User: The target is a DUF2190 family protein from Burkholderiaceae.

Target sequence: MKNYIQDGDILTVTLAKDVNSGDLVLLGSSKTPAVAYGSYAANVPGEYALDGVFELPAVAADAAIVGDAAYFDVAAGTVTAKADGNTPVGIYADVKRANVGVARVRLLRTQ

Starting nanobody: DVQLVESGGGLVQPGGSLRLSCAASGFTSSLQIMGWFRQAPGKEREFIGAINVGGGYTYYEVSEKGRFTISRDNSKNTLYLQMNSLRPEDTAVYYCAALARIGEFRWKQYWGQGTLVTVSS

This is the structural model for those sequences.
């Protein structure tokens, strides 16, 4: 891969916390959503996806259709359909049925 | 795999209290979220609340908030539902559920067999 700063699909980031592969994190003051490609200990550089469709833990009670806005509740570690108090992270990429504990989310594209 | 076994259901009078337990076994290190659901006769299964295993954060969906409290014993991988001020409309089968990480970008939802709670005078 050419390393002329990157085109923004993947960032190398060092976080002060442990992360597991597939975890969604919110980067910087912009709270940019990113998904960890691997498991990284605190203060170890890791690679994070800023684009793509991911299966993520979700509030089981929520239902949504394709294209509905998806938010992230940091304390619960779940995608939620409720905007208030939560950070926008993308859209539902598939139907989310009630009582299913995961959702497919397309991350907000960075420009 | 993860197995979930609920216990503590039974007959209780209105205004009473009951504590349900859900023991988790198997690959419990993979658990991310545990929660409670209930299903009254003739109704759809309804979410009560859940706990994030890592941080211990609890959240609830049931409109009777303040009567039900979710907690977890980290050392025993056991989830609890404390139910107070019980009413006949709380009569239902109560289910434990868990979301476990099974791969890098994969989760699986597991269910217990349920425990019956009957609130009747």
């Amino acid at each position: 891969m050419k390393n002329y700063i990157q085109d923004g699909d993947i960032l190398t980031v060092t976080l002060a916390k442990d992360v597991n592969s597939g975890d969604l994190v919110l980067l910087g003051s912009s709270k940019t959503p990113a998904v960890a490609y691997g498991s990284y200990a605190a203060n170890v550089p890791g690679e994070y996806a800023l684009d793509g469709v991911f299966e993520l833990p979700a509030v089981a009670a929520d239902a949504a259709i394709v294209g509905d806005a998806a938010y992230f509740d940091v304390a619960a570690g779940t995608v939620t359909a409720k905007a208030d108090g939560n950070t926008p992270v993308g859209i539902y990429a598939d139907v989310k049925r009630a009582n299913v504990g995961v959702a497919r989310v397309r991350l907000l594209r960075t420009q | 795999d993860v197995q979930l076994v609920e216990s503590g259901g039974g007959l209780v009078q209105p205004g009473g209290s009951l504590r349900l337990s859900c023991a988790a076994s198997g690959f419990t290190s993979s658990l991310q979220i545990m929660g409670w659901f209930r299903q009254a006769p003739g109704k759809e299964r309804e979410f009560i609340g859940a706990i994030n295993v890592g941080g211990g954060y609890t959240y609830y969906e049931v409109s009777e908030k303040g009567r039900f409290t979710i907690s977890r014993d980290n050392s025993k991988n056991t989830l609890y539902l404390q139910m107070n001020s019980l009413r006949p409309e709380d009569t239902a089968v109560y289910y434990c559920a868990a979301l476990a990480r099974i791969g890098e970008f994969r989760w699986k939802q597991y269910w217990g067999q349920g425990t019956l709670v009957t609130v009747s005078s």

Model: All structures and effects on binding discussed here are computed predictions, not measurements.

User: What does W107R do in the nanobody's CDR3?

Model: W107 lies against target G22, E55, L56, P57 and V102. Predicted affinity is about unchanged, so the starting design remains the template, the best design so far. The mutant docks differently, with arginine forming salt bridges to target D9 and D51, so this says little about whether arginine suits the original site.

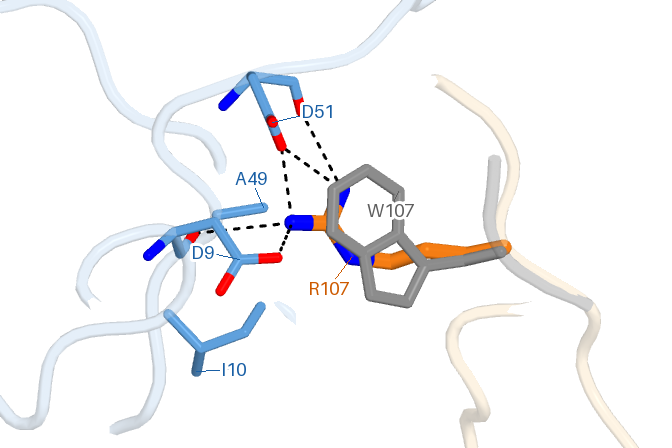
W107R near target D9, I10 and D51, with the old binder overlaid on the new pose, the old side chain gray, the new one orange and target residues blue. Only one of the repeated predictions is pictured each time, with dashes for its possible hydrogen bonds; the text goes by what most predictions agree on, which may be fewer bonds.

User: And Y57S, in CDR2?

Model: Y57 covers target A75 and A76. Predicted binding is far weaker with serine, and the mutant has no reliable placement. Serine is probably too small to shield these alanines as the ring does.

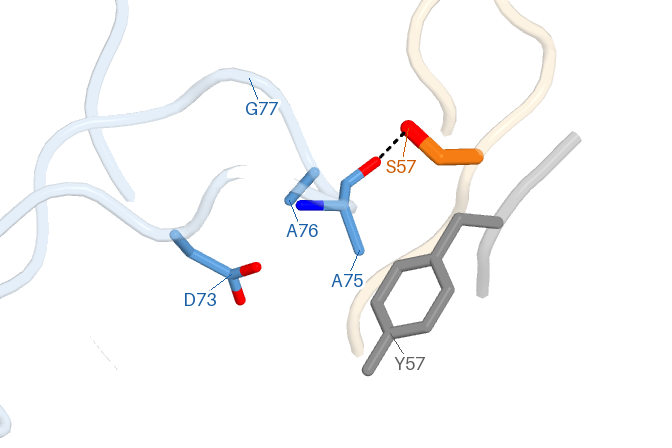
Y57S beside target A75 and A76.

User: What about R101L in CDR3?

Model: R101 hydrogen-bonds to the backbone of target S21 and forms a salt bridge with target D23. Leucine is expected to reduce affinity sharply. No dependable pose emerges, plausibly because a hydrocarbon side chain can supply neither polar interaction.

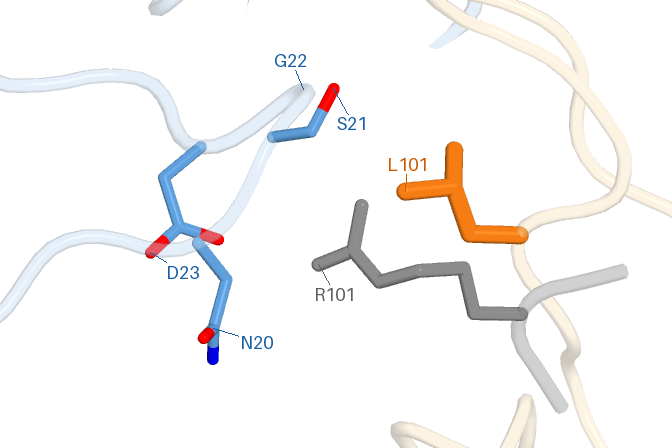
R101L with target S21 and D23.

User: How does F105I fare in the same loop?

Model: F105 nestles against target G22, V35, Y37 and F54. The mutation is predicted to be very damaging, leaving the binding mode uncertain. Isoleucine is also hydrophobic, so this patch seems to need the flat ring's shape as well.

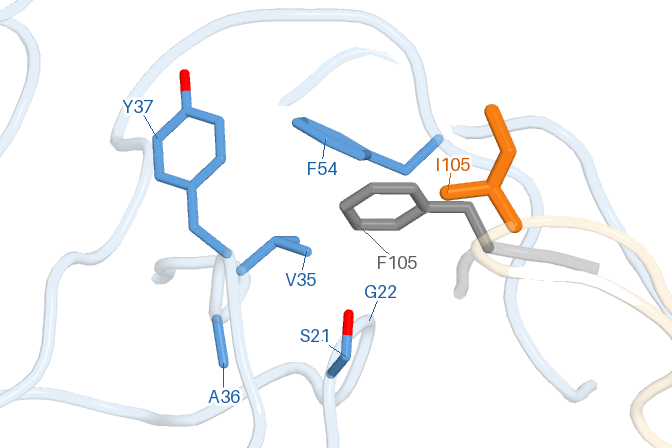
F105I among target G22, V35, Y37 and F54.

User: What happens next door, with E104I?

Model: E104 only grazes target S21 and Y37. Predicted affinity increases, and E104I joins the template. Isoleucine rests against target S21, while binder W107 gains a backbone hydrogen bond to target E55. The benefit may come from that fit or from removing a negative charge near target D23 and E55.

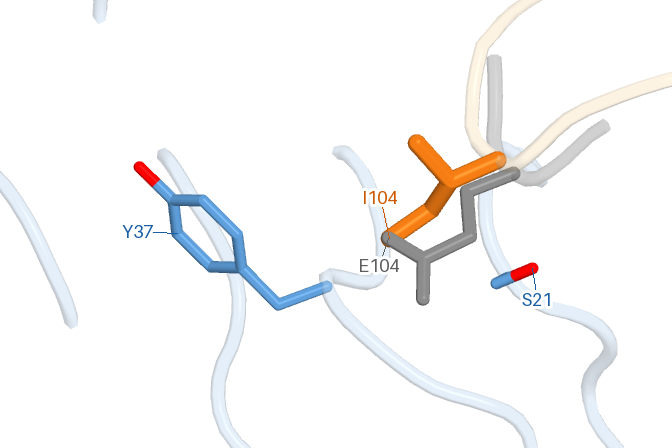
E104I beside target S21 and Y37.

User: On that template, what does F105Y do?

Model: F105 occupies the patch around target V35, Y37 and F54. Predicted affinity is far lower with tyrosine, and the complex cannot be modelled with confidence. The added hydroxyl may lack room or a hydrogen-bond partner there.

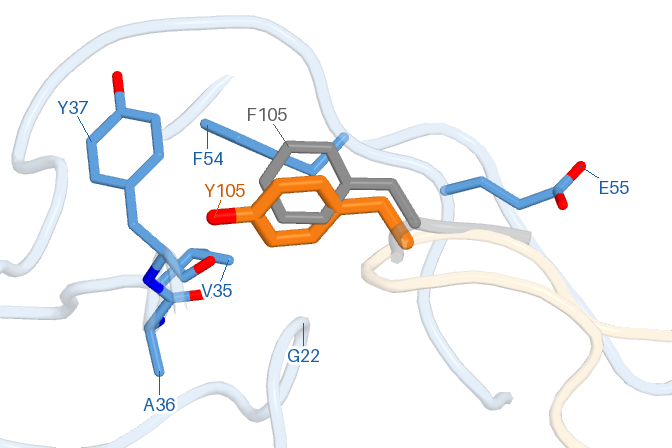
F105Y overlaid on the earlier design's pose, with target V35, Y37 and F54.

User: And Q109E, further along CDR3?

Model: Q109 hydrogen-bonds to the backbone of target N99 and G101 and touches V100 between them. Predicted affinity decreases steeply, with no trustworthy pose. Glutamate has a similar shape but cannot donate hydrogen bonds, and its charge probably sits poorly beside backbone carbonyls.

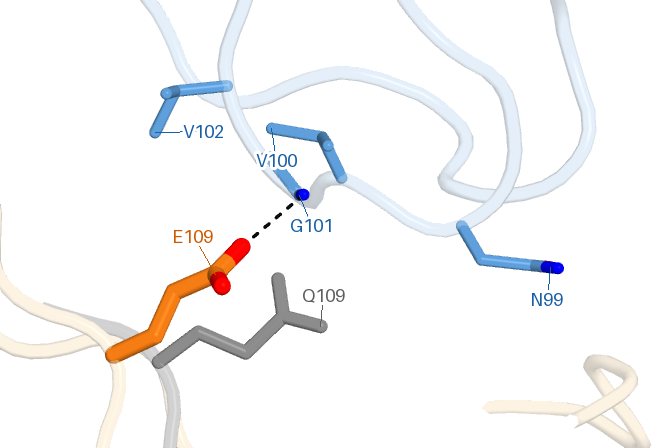
Q109E with target N99, V100 and G101.

User: What comes of G55N in CDR2?

Model: G55 has no consistent contact with the target. Asparagine is expected to enhance affinity and is carried forward with E104I. It hydrogen-bonds to the backbone of target A75, likely securing CDR2 against that loop. Elsewhere, the backbones of binder I104 and target G22 gain a hydrogen bond.

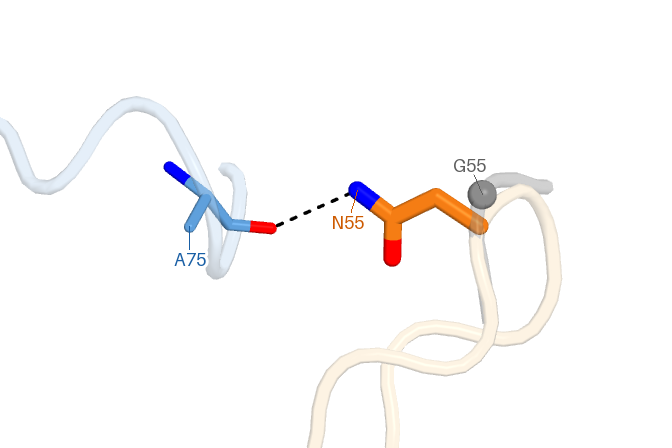
G55N beside target A75.

User: How about R101T?

Model: In this template, R101 touches target N20, bonds to the target's S21 backbone and pairs with its D23. Threonine is predicted to be highly damaging. It only brushes target S21, apparently too short to replace arginine's interactions. Binder W107 gains a bond to the target's E55 backbone, but binder F47, L99 and I104 lose interactions with target A61, G101 and G22, respectively.

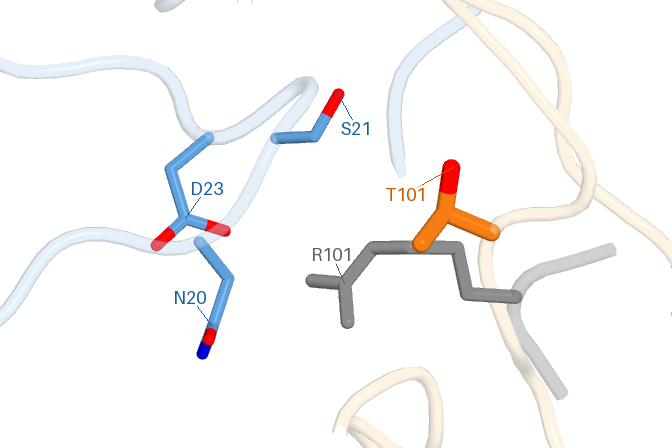
R101T with target N20, S21 and D23.

User: What does Q32Y do in CDR1?

Model: Q32 makes only glancing contact with target D23 and P57. Predicted binding is stronger, so Q32Y enters the template. Tyrosine lies against target P57 and G77 and hydrogen-bonds to the latter's backbone, while binder W107 gains a bond to the target's E55 backbone. These gains seem to outweigh the loss of binder N52's packing against target A76 and of contacts from binder I104 and W107 to target G22.

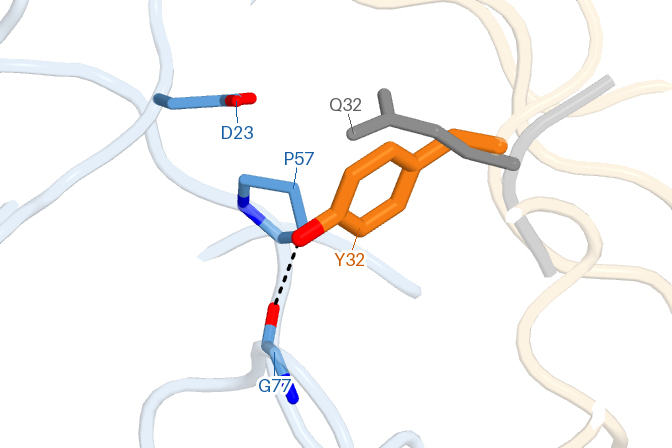
Q32Y near target D23, P57 and G77.

User: And R101Q?

Model: R101 now bonds to the backbone of target S21, without the salt bridge. Glutamine is predicted to be tolerated, with no clear gain, so the template keeps arginine. The bond to target S21 survives, and binder I104 settles against target S21 and Y37. Taken with leucine and threonine, this suggests that a long hydrogen-bond donor matters more than charge, at least in this template.

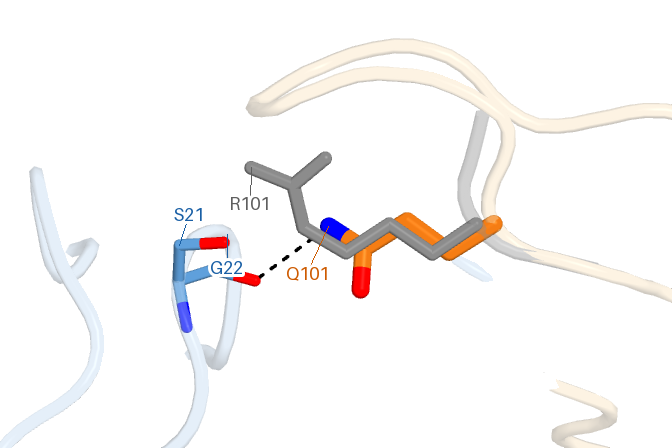
R101Q beside target S21 and G22.

User: What is the effect of W107H?

Model: W107 contacts target E55, P57 and V102 and bonds to that glutamate's backbone. Predicted affinity is lower with histidine. It reaches the same residues and still hydrogen-bonds to target E55, though binder Y32 loses its packing against target G77. The contacts explain little here, but the smaller ring may fill the site less well.

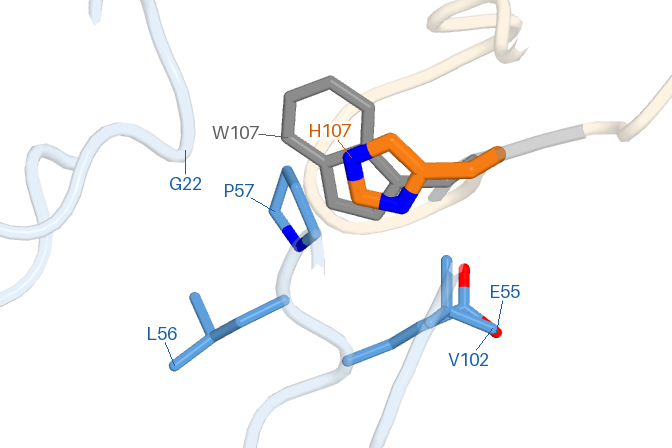
W107H with target E55, P57 and V102.

User: How does I104S compare?

Model: I104 only skims target S21 and Y37 in this template. Predicted binding is about the same, and isoleucine stays. Serine hydrogen-bonds to target S21, and its backbone bonds to that of target G22. Since such different neutral residues serve equally, the earlier gain may owe more to removing glutamate than to adding hydrophobic bulk.

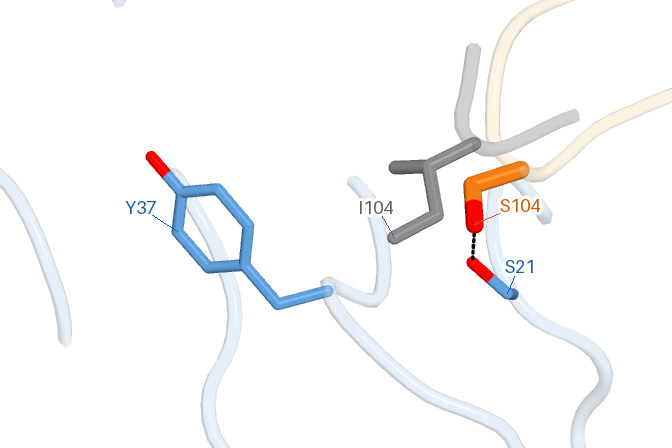
I104S beside target S21 and Y37.

User: What about Y32H?

Model: Y32 spans target P57 and G77, bonding to the glycine's backbone. Histidine is expected to reduce affinity. It retains only the contact with target P57, probably because it lacks the reach of tyrosine's ring and hydroxyl.

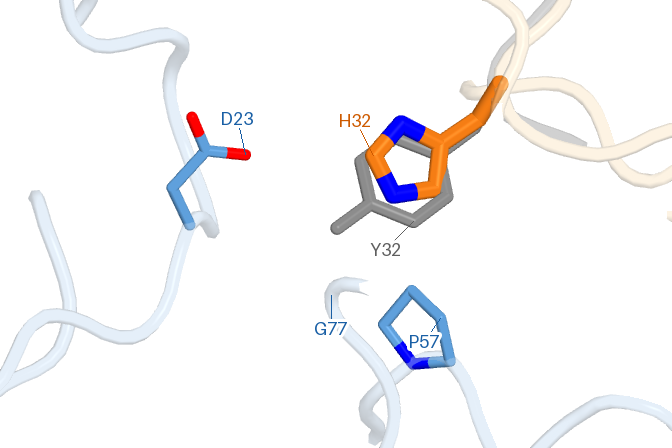
Y32H near target P57 and G77.

User: What does F105S do?

Model: F105 still sits against target G22, V35, Y37 and F54. Predicted affinity decreases. Serine hydrogen-bonds to the backbone of target E55, which apparently cannot compensate for leaving the hydrophobic patch uncovered. The contacts do not explain why isoleucine and tyrosine cost more in their earlier templates.

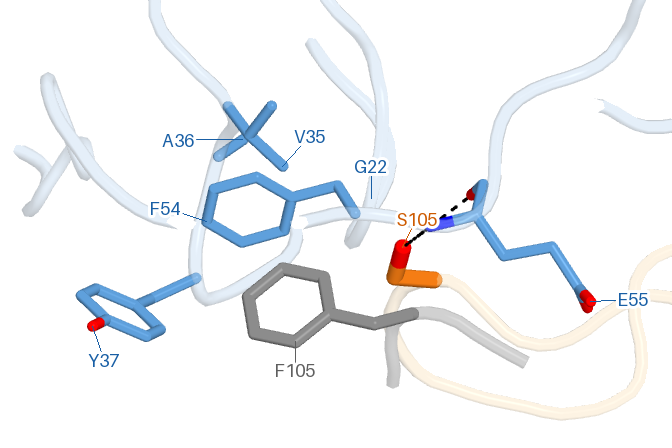
F105S among target V35, Y37, F54 and E55.

User: And L99N, near the start of CDR3?

Model: L99 presses against target P57, G101 and V102. Predicted binding is much weaker, and no convincing pose is found. Placing a polar amide on this largely nonpolar surface likely strips it of water without offering replacement hydrogen bonds.

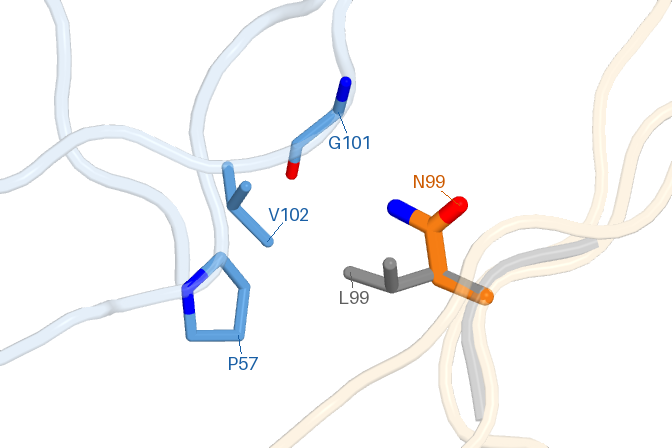
L99N overlaid on the earlier design's pose, with target P57, G101 and V102.

User: Which design comes out best overall?

Model: It is Q32Y+G55N+E104I, which has a confidently modelled interface and far higher predicted affinity than the starting nanobody.

Final sequence: DVQLVESGGGLVQPGGSLRLSCAASGFTSSLYIMGWFRQAPGKEREFIGAINVGNGYTYYEVSEKGRFTISRDNSKNTLYLQMNSLRPEDTAVYYCAALARIGIFRWKQYWGQGTLVTVSS

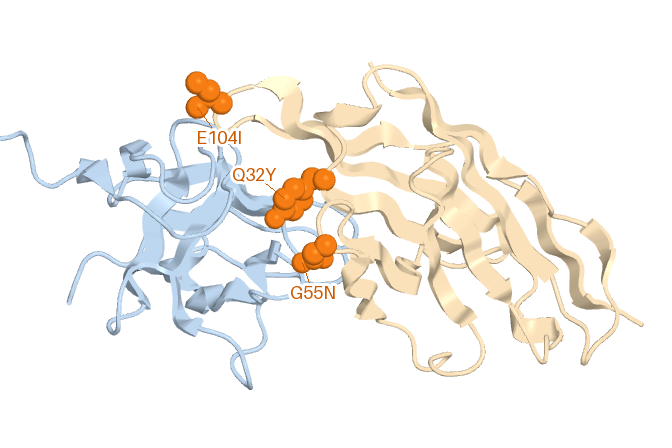
The whole final complex, with the target pale blue, the binder pale orange and the side chains of Q32Y+G55N+E104I as orange spheres.

User: What does this target want from a binder?

Model: The predictions favor a hydrophobic CDR3 core surrounded by hydrogen bonds to the target's backbone. In that core, they prefer binder F105 against target V35, Y37 and F54, and binder L99 and W107 over target P57 and V102. Around it, they favor a long donor such as arginine or glutamine at binder position 101, glutamine at 109, and a neutral residue such as isoleucine or serine at 104.

In the other loops, they favor binder Y32 reaching target P57 and G77, binder N55 bonding to target A75, and binder Y57 covering target A75 and A76. Binder F37, R45, F47, N52 and Y59 also touch the target, but no mutant tests them.

The predictions argue against replacing the binder's F105, even with tyrosine, shrinking its rings at 32, 57 or 107, making 99 polar, putting a short or nonpolar side chain at 101, or placing a negative charge at 104 or 109.